The target was a DUF2846 domain-containing protein from Paracoccus, possibly just one domain of it: MFRLIALLLMIATALPARADDRPQAGLMWNRSGLPATLPLVVRTMAGRDHAVFLSDAEGRDIMAGYIRGGDLFRLLVPPGTWRVRFAHGRTWQGEGKLFGPATEWTLIERPMAFGAGIARRHGHIIRLIESDGRMQVASIGPMDQCQALMVTTEVSDLDDERDTPNRLPAPALRRLEIDLETRSRVCG

The starting binder was a nanobody: EVQLVESGGGVVQPGGSLRLSCAASGFTSNRDAMYWYRQAAGIERELIAAILSDGVQFYVDSVKGRFTISRDNSENTMYLQMNSLRAEDTGLYYCARRKSSGVYSVGPNNDIWGQGTLVTVSS

This is the structural model for those sequences.
Amino acid sequence: MFRLIALLLMIATALPARADDRPQAGLMWNRSGLPATLPLVVRTMAGRDHAVFLSDAEGRDIMAGYIRGGDLFRLLVPPGTWRVRFAHGRTWQGEGKLFGPATEWTLIERPMAFGAGIARRHGHIIRLIESDGRMQVASIGPMDQCQALMVTTEVSDLDDERDTPNRLPAPALRRLEIDLETRSRVCG
Amino acid sequence: EVQLVESGGGVVQPGGSLRLSCAASGFTSNRDAMYWYRQAAGIERELIAAILSDGVQFYVDSVKGRFTISRDNSENTMYLQMNSLRAEDTGLYYCARRKSSGVYSVGPNNDIWGQGTLVTVSS
């Protein structure tokens, strides 16, 4: 009876880790208690995967993400000044062991400021490379986003109001939909 | 020329202590992040500790609470105090300067490595 209960608890708590050795790319967790709106982009080569960690000035981890190497990676980050570090490896073994004994670390030396201004969200892009068998930072740059008001206009058919199945496109009865959105784009 | 020289390695029993030194010459080390790496036989170098230019320290979990990194800027020297040593701490210990900060960090071969100092933890 205790074995069945323990097994069920182990299955329930471990199923996501057992069913997928490699985490889904993107946010792993956000422990900052803050809304995350500012971009962090990381570019990597294929071959190794990465975990990215953000920490506060006291060294407490506030956010983590998983990067599948070679894929485009974009993480929204809370406003603040955060220290960024990466764990690198080939075979993910969970958050306790990361990539195991072969885990390589890259520390971004300076804290990175993420903030919002008038119609502008300030973020960063980091490019990681592998050189001579070790991970290195190739570049760090701004990744700012600007907000713009976008107007979209769509023409749609009147579904269900035509009383009969539409065997042909029915352009005789259409409605114009006007949609106003705030959209984010890379500045410049 | 720029150089890093490690010293202080040796043979100790489990539970013992060692203090490693990393003397920098040809550059001022207080403006860069400085790192300690460990390499056991047959495996790749692993980062174990770092001290950043602003004095913030980083430790991997396997050494946290047992190892302490520090820097003496007047001597241009970095230290690693290793307490409660275990057999798995055996290996070559390297210090390094690695530039991985700034808006435009460029050049994957700007790292400076020492030659290493051997630490052996055995009964």

The site was made of strands and neighbouring loops, where the target's hydrophobic Trp105 and Leu107 lay among the charged Arg83, Arg85, Glu109 and Arg134. The nanobody's CDR2 loop faced the region around Arg83 and Leu107, CDR1 reached Glu109, and CDR3 met the stretch from Arg134 to Ile140. Residues are numbered sequentially along each chain, not by an antibody scheme. All structures and changes in binding described here were computed, and none was measured.

The first candidate changed binder serine 105 to leucine and ranked about level with the start. This CDR3 serine had only grazed target residues Val137 to Ile140, and leucine did no more than brush Ala138 to Ile140. The added hydrophobic bulk apparently found nowhere to settle. The starting design remained the reference, the best so far against which a candidate was judged.

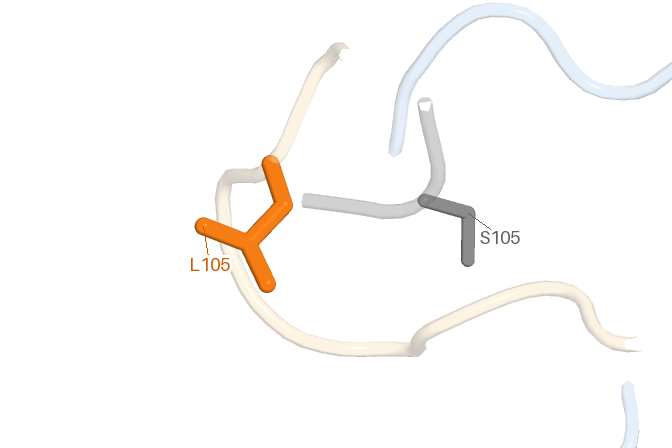
Serine 105 to leucine, with the old binder laid onto the new pose, the old side chain gray and the new one orange; target residues, blue in close-ups, are too distant to be drawn here. Throughout, dashed lines are the polar contacts of just the one model drawn; the text follows the consensus of the predictions, so the two can differ.

Changing binder valine 56 to glycine was predicted to improve binding. Valine had rested against target Arg83, which glycine scarcely reached. Elsewhere, binder Leu52 gained contact with target Leu107, and binder Asn109 formed a hydrogen bond to target Arg134. Removing a branched side chain may have let CDR2 seat itself more comfortably. This candidate became the reference.

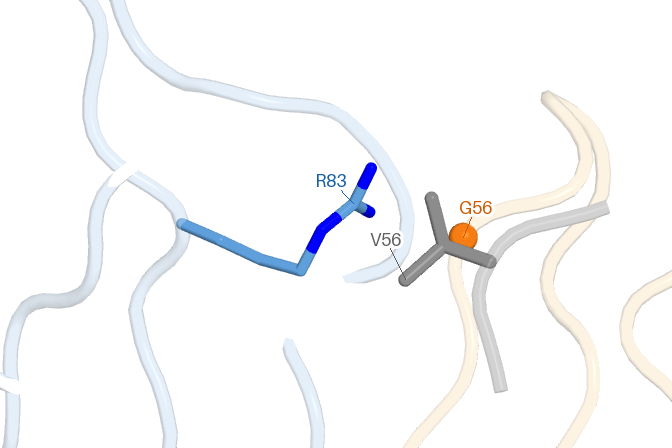
Valine 56 to glycine, beside target Arg83.

Two CDR3 changes, serine 101 to glycine and proline 108 to serine, together left predicted binding about the same. Binder position 101 gave up its contact with target Val137, while position 108 had no lasting partner before or after. The backbone of binder Ser100 gained a hydrogen bond to target Glu109, but binder Asn109 lost its bond to target Arg134. Gains and losses may have cancelled, and neither change was kept.

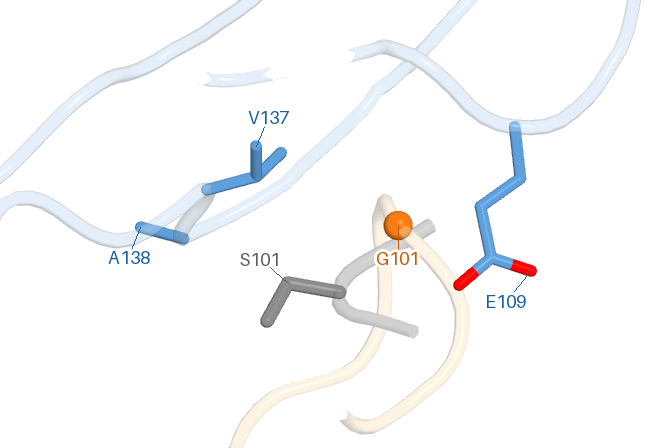
Serine 101 to glycine, with target Glu109, Val137 and Ala138.

With binder phenylalanine 58 changed to aspartate, the design ranked far worse. The CDR2 ring had lain against target Arg85, Trp105 and Leu107, and the variant could not be placed reliably on the target. A carboxylate might seem a good partner for the arginine, but it probably could not replace a broad nonpolar face against tryptophan and leucine.

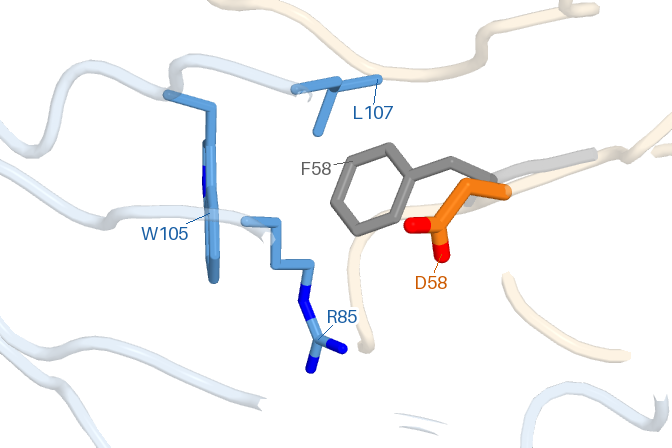
Phenylalanine 58 to aspartate, laid onto the reference pose, with target Arg85, Trp105 and Leu107.

The change of binder aspartate 111 to histidine was expected to enhance affinity. This CDR3 aspartate had formed a salt bridge with target Arg134, whereas histidine made no persistent contact. The nanobody shifted, however, and Arg134 found framework partners: a salt bridge with binder Glu44 and a hydrogen bond with the backbone of binder Arg45. It also no longer sat near the like charge of binder Arg98.

In the new pose, binder Tyr35 gained a hydrogen bond to target Glu109, while binder Leu47 and Leu52 lost contact with target Trp105 and Arg83, respectively. The benefit therefore seemed to come from the rearrangement as a whole. His111 joined Gly56 in the reference.

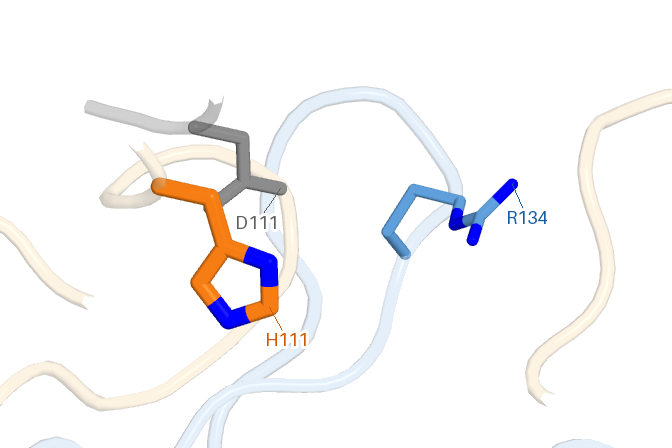
Aspartate 111 to histidine, with target Arg134.

A candidate changing binder asparagine 109 to glycine was predicted to bind worse. In the shifted pose, this CDR3 side chain had hydrogen-bonded to the backbone of target Ser131. Glycine held no such contact, and the backbone hydrogen bond between binder Val106 and target Val137 disappeared too. The asparagine probably helped to hold the loop against the target, and it was retained.

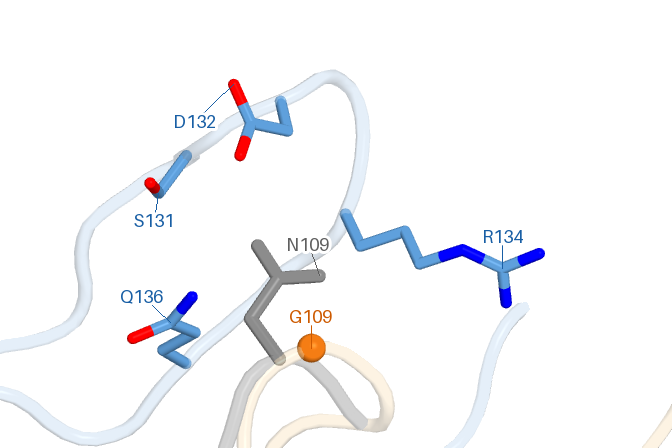
Asparagine 109 to glycine, with target Ser131, Asp132, Arg134 and Gln136.

By the model, changing binder tyrosine 35 to arginine made the nanobody far less likely to bind. The CDR1 tyrosine had both leaned on target Glu109 and hydrogen-bonded to it. Although arginine offered a complementary charge, no dependable complex emerged. The ring's shape may have mattered more than charge, especially as the arginine would have been longer and more flexible.

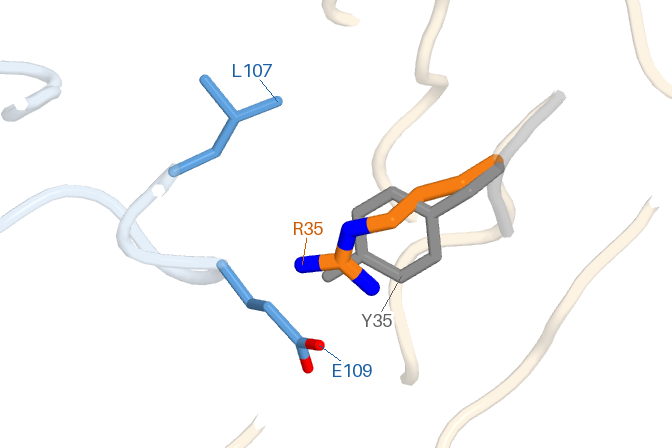
Tyrosine 35 to arginine, laid onto the reference pose, with target Leu107 and Glu109.

The paired CDR2 changes alanine 50 to valine and serine 53 to leucine ranked far worse. The alanine had made only glancing contact with target Leu107, and the serine with target Glu109 and Arg110. The variant's position on the target was uncertain. Larger side chains may have crowded the interface, but neither change was tested alone.

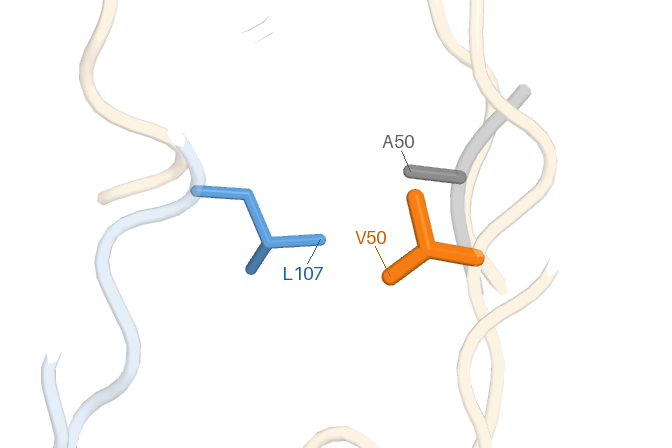
Alanine 50 to valine, beside target Leu107.

Changing binder glycine 102 to asparagine along with serine 105 to tyrosine gave a candidate predicted to bind better. Position 102 stayed without a regular target partner. Where the serine had skimmed target Gln136 to Ala138, tyrosine lay against Ile129 and Ala138, although binder Val106 lost its packing against target Glu109 and Val137.

Covering that nonpolar patch with a ring is a plausible explanation, but the two changes were not separated. The neutral result for leucine at 105 was no direct comparison, since it preceded the shift in pose. Both CDR3 changes were carried into the reference.

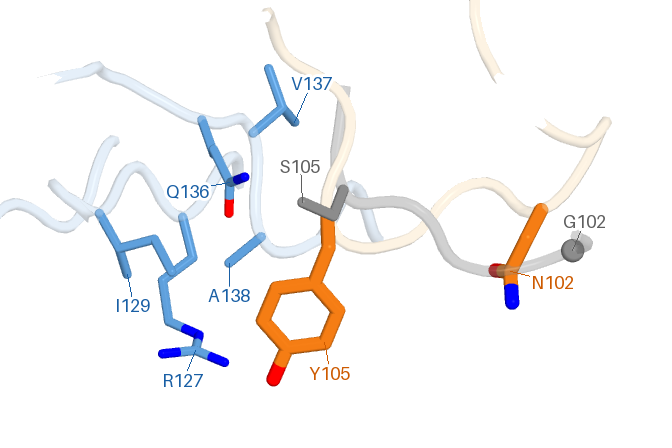
Serine 105 to tyrosine and glycine 102 to asparagine, with target Arg127, Ile129, Gln136, Val137 and Ala138.

Binder leucine 52 to histidine was predicted to impair binding severely. Leucine had met target Leu107, whereas histidine lay against target Arg83 and Glu109 and hydrogen-bonded to the latter's backbone. Binder Ser53 lost the hydrogen bonds it had by then formed with that same backbone, and binder Tyr35 lost its packing against Glu109. A new contact between binder Val60 and target Trp105 apparently could not offset the loss of a hydrophobic pairing and the disturbance around it.

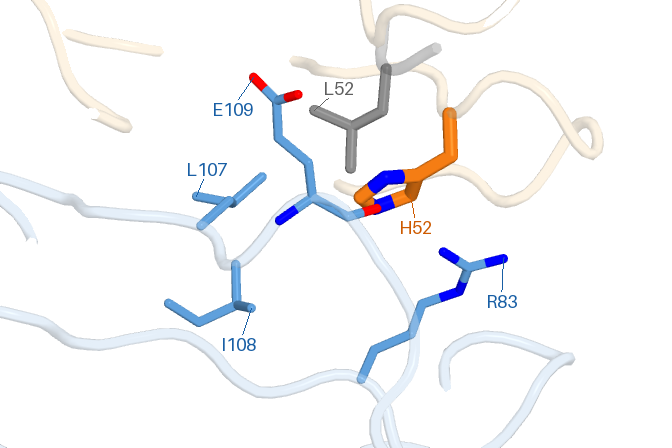
Leucine 52 to histidine, with target Arg83, Leu107, Ile108 and Glu109.

Combining binder leucine 52 to phenylalanine with valine 106 to aspartate was expected to reduce affinity greatly. Phenylalanine kept contact with target Leu107 and reached Arg83 and Glu109, but binder Ser53 and Tyr35 suffered the same losses as with histidine. Binder Asp106 lacked valine's backbone hydrogen bond to target Val137 and brought a negative charge near target Glu109. New contacts by binder Val60, Arg98 and Tyr104 did not rescue the design. Crowding at 52, repulsion at 106 or both could have been responsible.

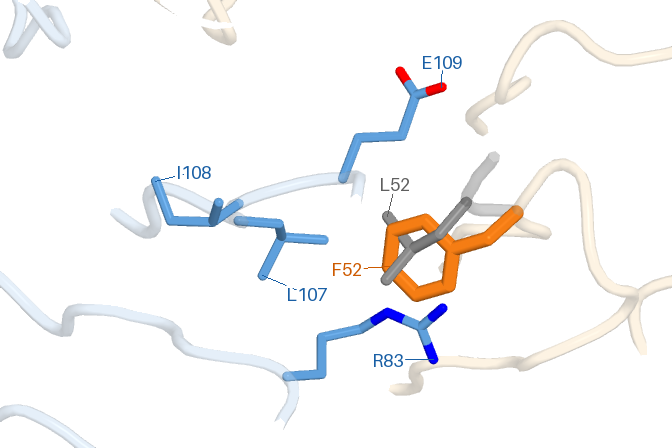
Leucine 52 to phenylalanine, with target Arg83, Leu107, Ile108 and Glu109.

When binder aspartate 54 was changed to isoleucine, the candidate ranked far below the reference. The CDR2 aspartate had formed a salt bridge with target Arg83 and rested against target Pro111. The variant had no well-defined binding position, plausibly because a nonpolar side chain could not replace the charge pair.

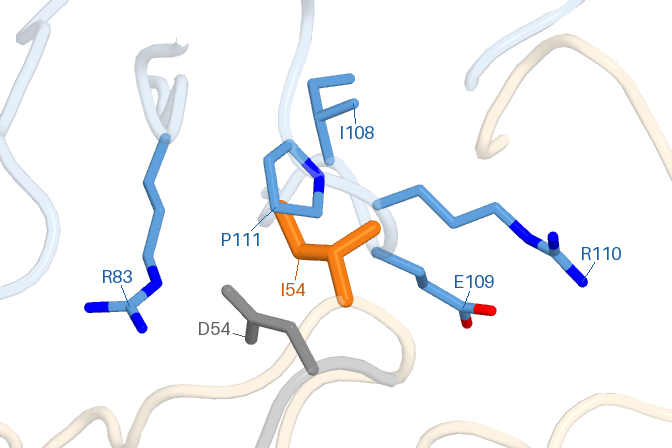
Aspartate 54 to isoleucine, laid onto the reference pose, with target Arg83 and Ile108 to Pro111.

A candidate carrying binder alanine 33 to aspartate and asparagine 109 to glycine was much less likely to bind, by the model. The CDR1 alanine had sat against target Glu109, while the asparagine had bonded to the backbone of target Ser131 and touched Gln136. No trustworthy arrangement was found for the variant. The glycine change alone had caused a smaller setback in an earlier reference, which suggested that placing an acid beside target Glu109 added to the harm.

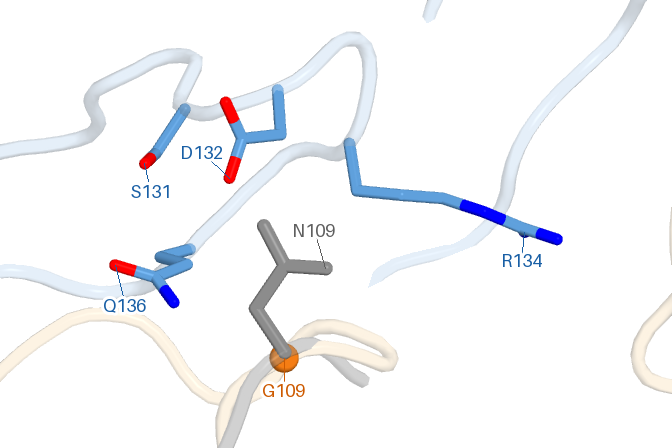
Asparagine 109 to glycine, laid onto the reference pose, with target Ser131, Asp132, Arg134 and Gln136.

After a change of binder proline 108 to isoleucine, the nanobody was predicted to bind far worse. Both side chains lay against target Arg134. Nearby, binder Tyr105 lost contact with target Ile129, while binder Tyr104 gained contact with target Ile140. These differences did not readily explain so large a drop. Proline may have shaped CDR3 in this reference, though serine had been tolerated here in a paired change before the pose shifted.

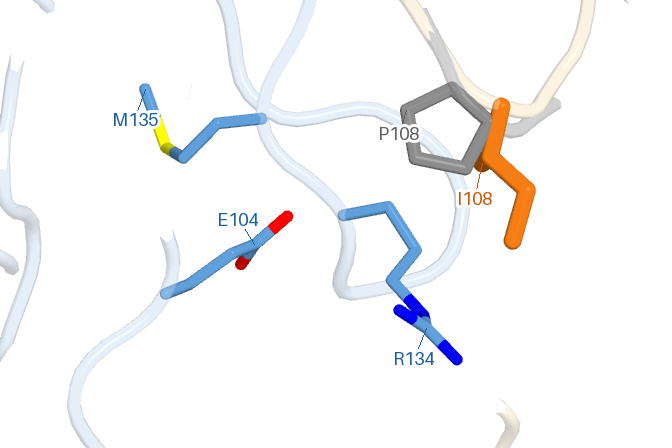
Proline 108 to isoleucine, with target Glu104, Arg134 and Met135.

Changing binder phenylalanine 58 to leucine was expected to reduce affinity sharply. Without the ring that had spanned target Arg85, Trp105 and Leu107, the nanobody could not be positioned with confidence. Hydrophobicity alone seemed insufficient, perhaps because leucine lacked the reach and flat face of an aromatic side chain.

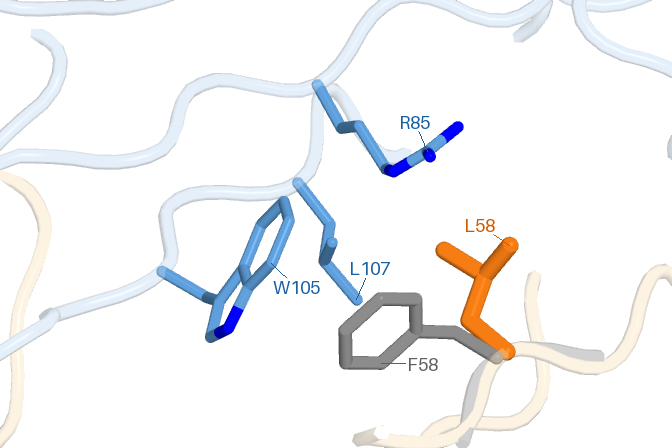
Phenylalanine 58 to leucine, laid onto the reference pose, with target Arg85, Trp105 and Leu107.

Binder phenylalanine 58 to tryptophan made little difference to predicted binding. The larger ring still covered target Trp105 and Leu107, although contact with Arg85 was lost. Taken with the aspartate and leucine results, this pointed to a need for an aromatic face, with no reward for extra size. The reference kept phenylalanine.

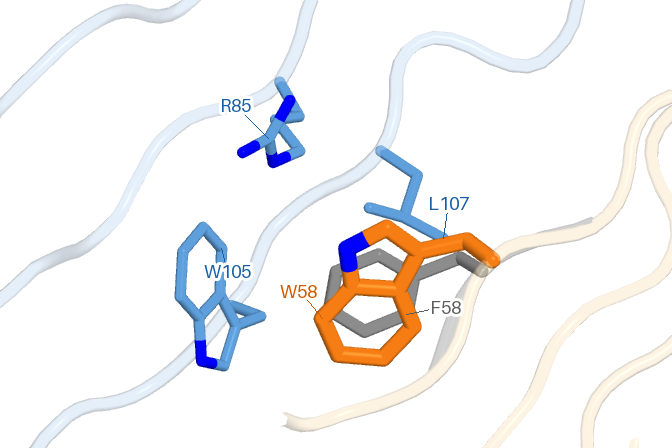
Phenylalanine 58 to tryptophan, with target Arg85, Trp105 and Leu107.

The best design overall carried valine 56 to glycine, glycine 102 to asparagine, serine 105 to tyrosine and aspartate 111 to histidine. It ranked far better than the start, and its interface was predicted with confidence.

Its sequence was: EVQLVESGGGVVQPGGSLRLSCAASGFTSNRDAMYWYRQAAGIERELIAAILSDGGQFYVDSVKGRFTISRDNSENTMYLQMNSLRAEDTGLYYCARRKSSNVYYVGPNNHIWGQGTLVTVSS

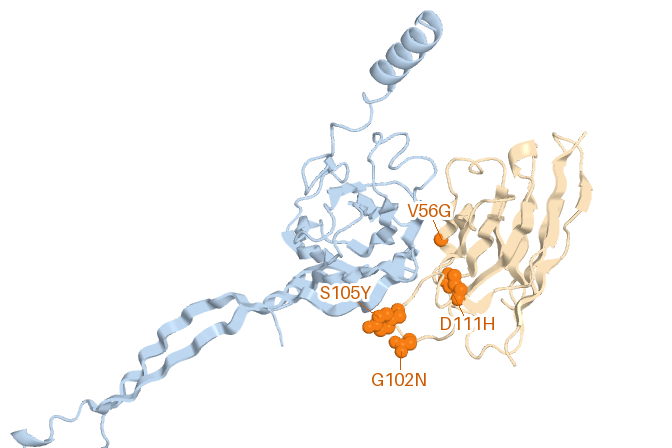
The whole final complex, with the target pale blue, the binder pale orange and the side chains that differ from the start as orange spheres.

Against this target, the predictions favored an aromatic residue at binder position 58 over target Trp105 and Leu107, supported by leucine at 52, and an aspartate at 54 paired with target Arg83. Glycine was preferred to valine at 56. Around target Glu109, the favored arrangement used the binder's small Ala33, hydrogen bonds from Tyr35 and Ser53, and a salt bridge from Arg98.

In CDR3, the predictions favored keeping Pro108, the hydrogen bond from Asn109 to the backbone of target Ser131, and the backbone pairing of Val106 with target Val137. Binder Tyr105, introduced together with Asn102, covered target Ile129 and Ala138. Histidine was preferred to aspartate at binder position 111, in a pose where framework Glu44 paired with target Arg134. The predictions argued against losing the ring at binder position 35 or 58, removing the charge at 54, or putting a ring at 52. Less certainly, because the evidence came from paired changes, they also disfavored added bulk at 50 and 53 and acidic side chains near target Glu109.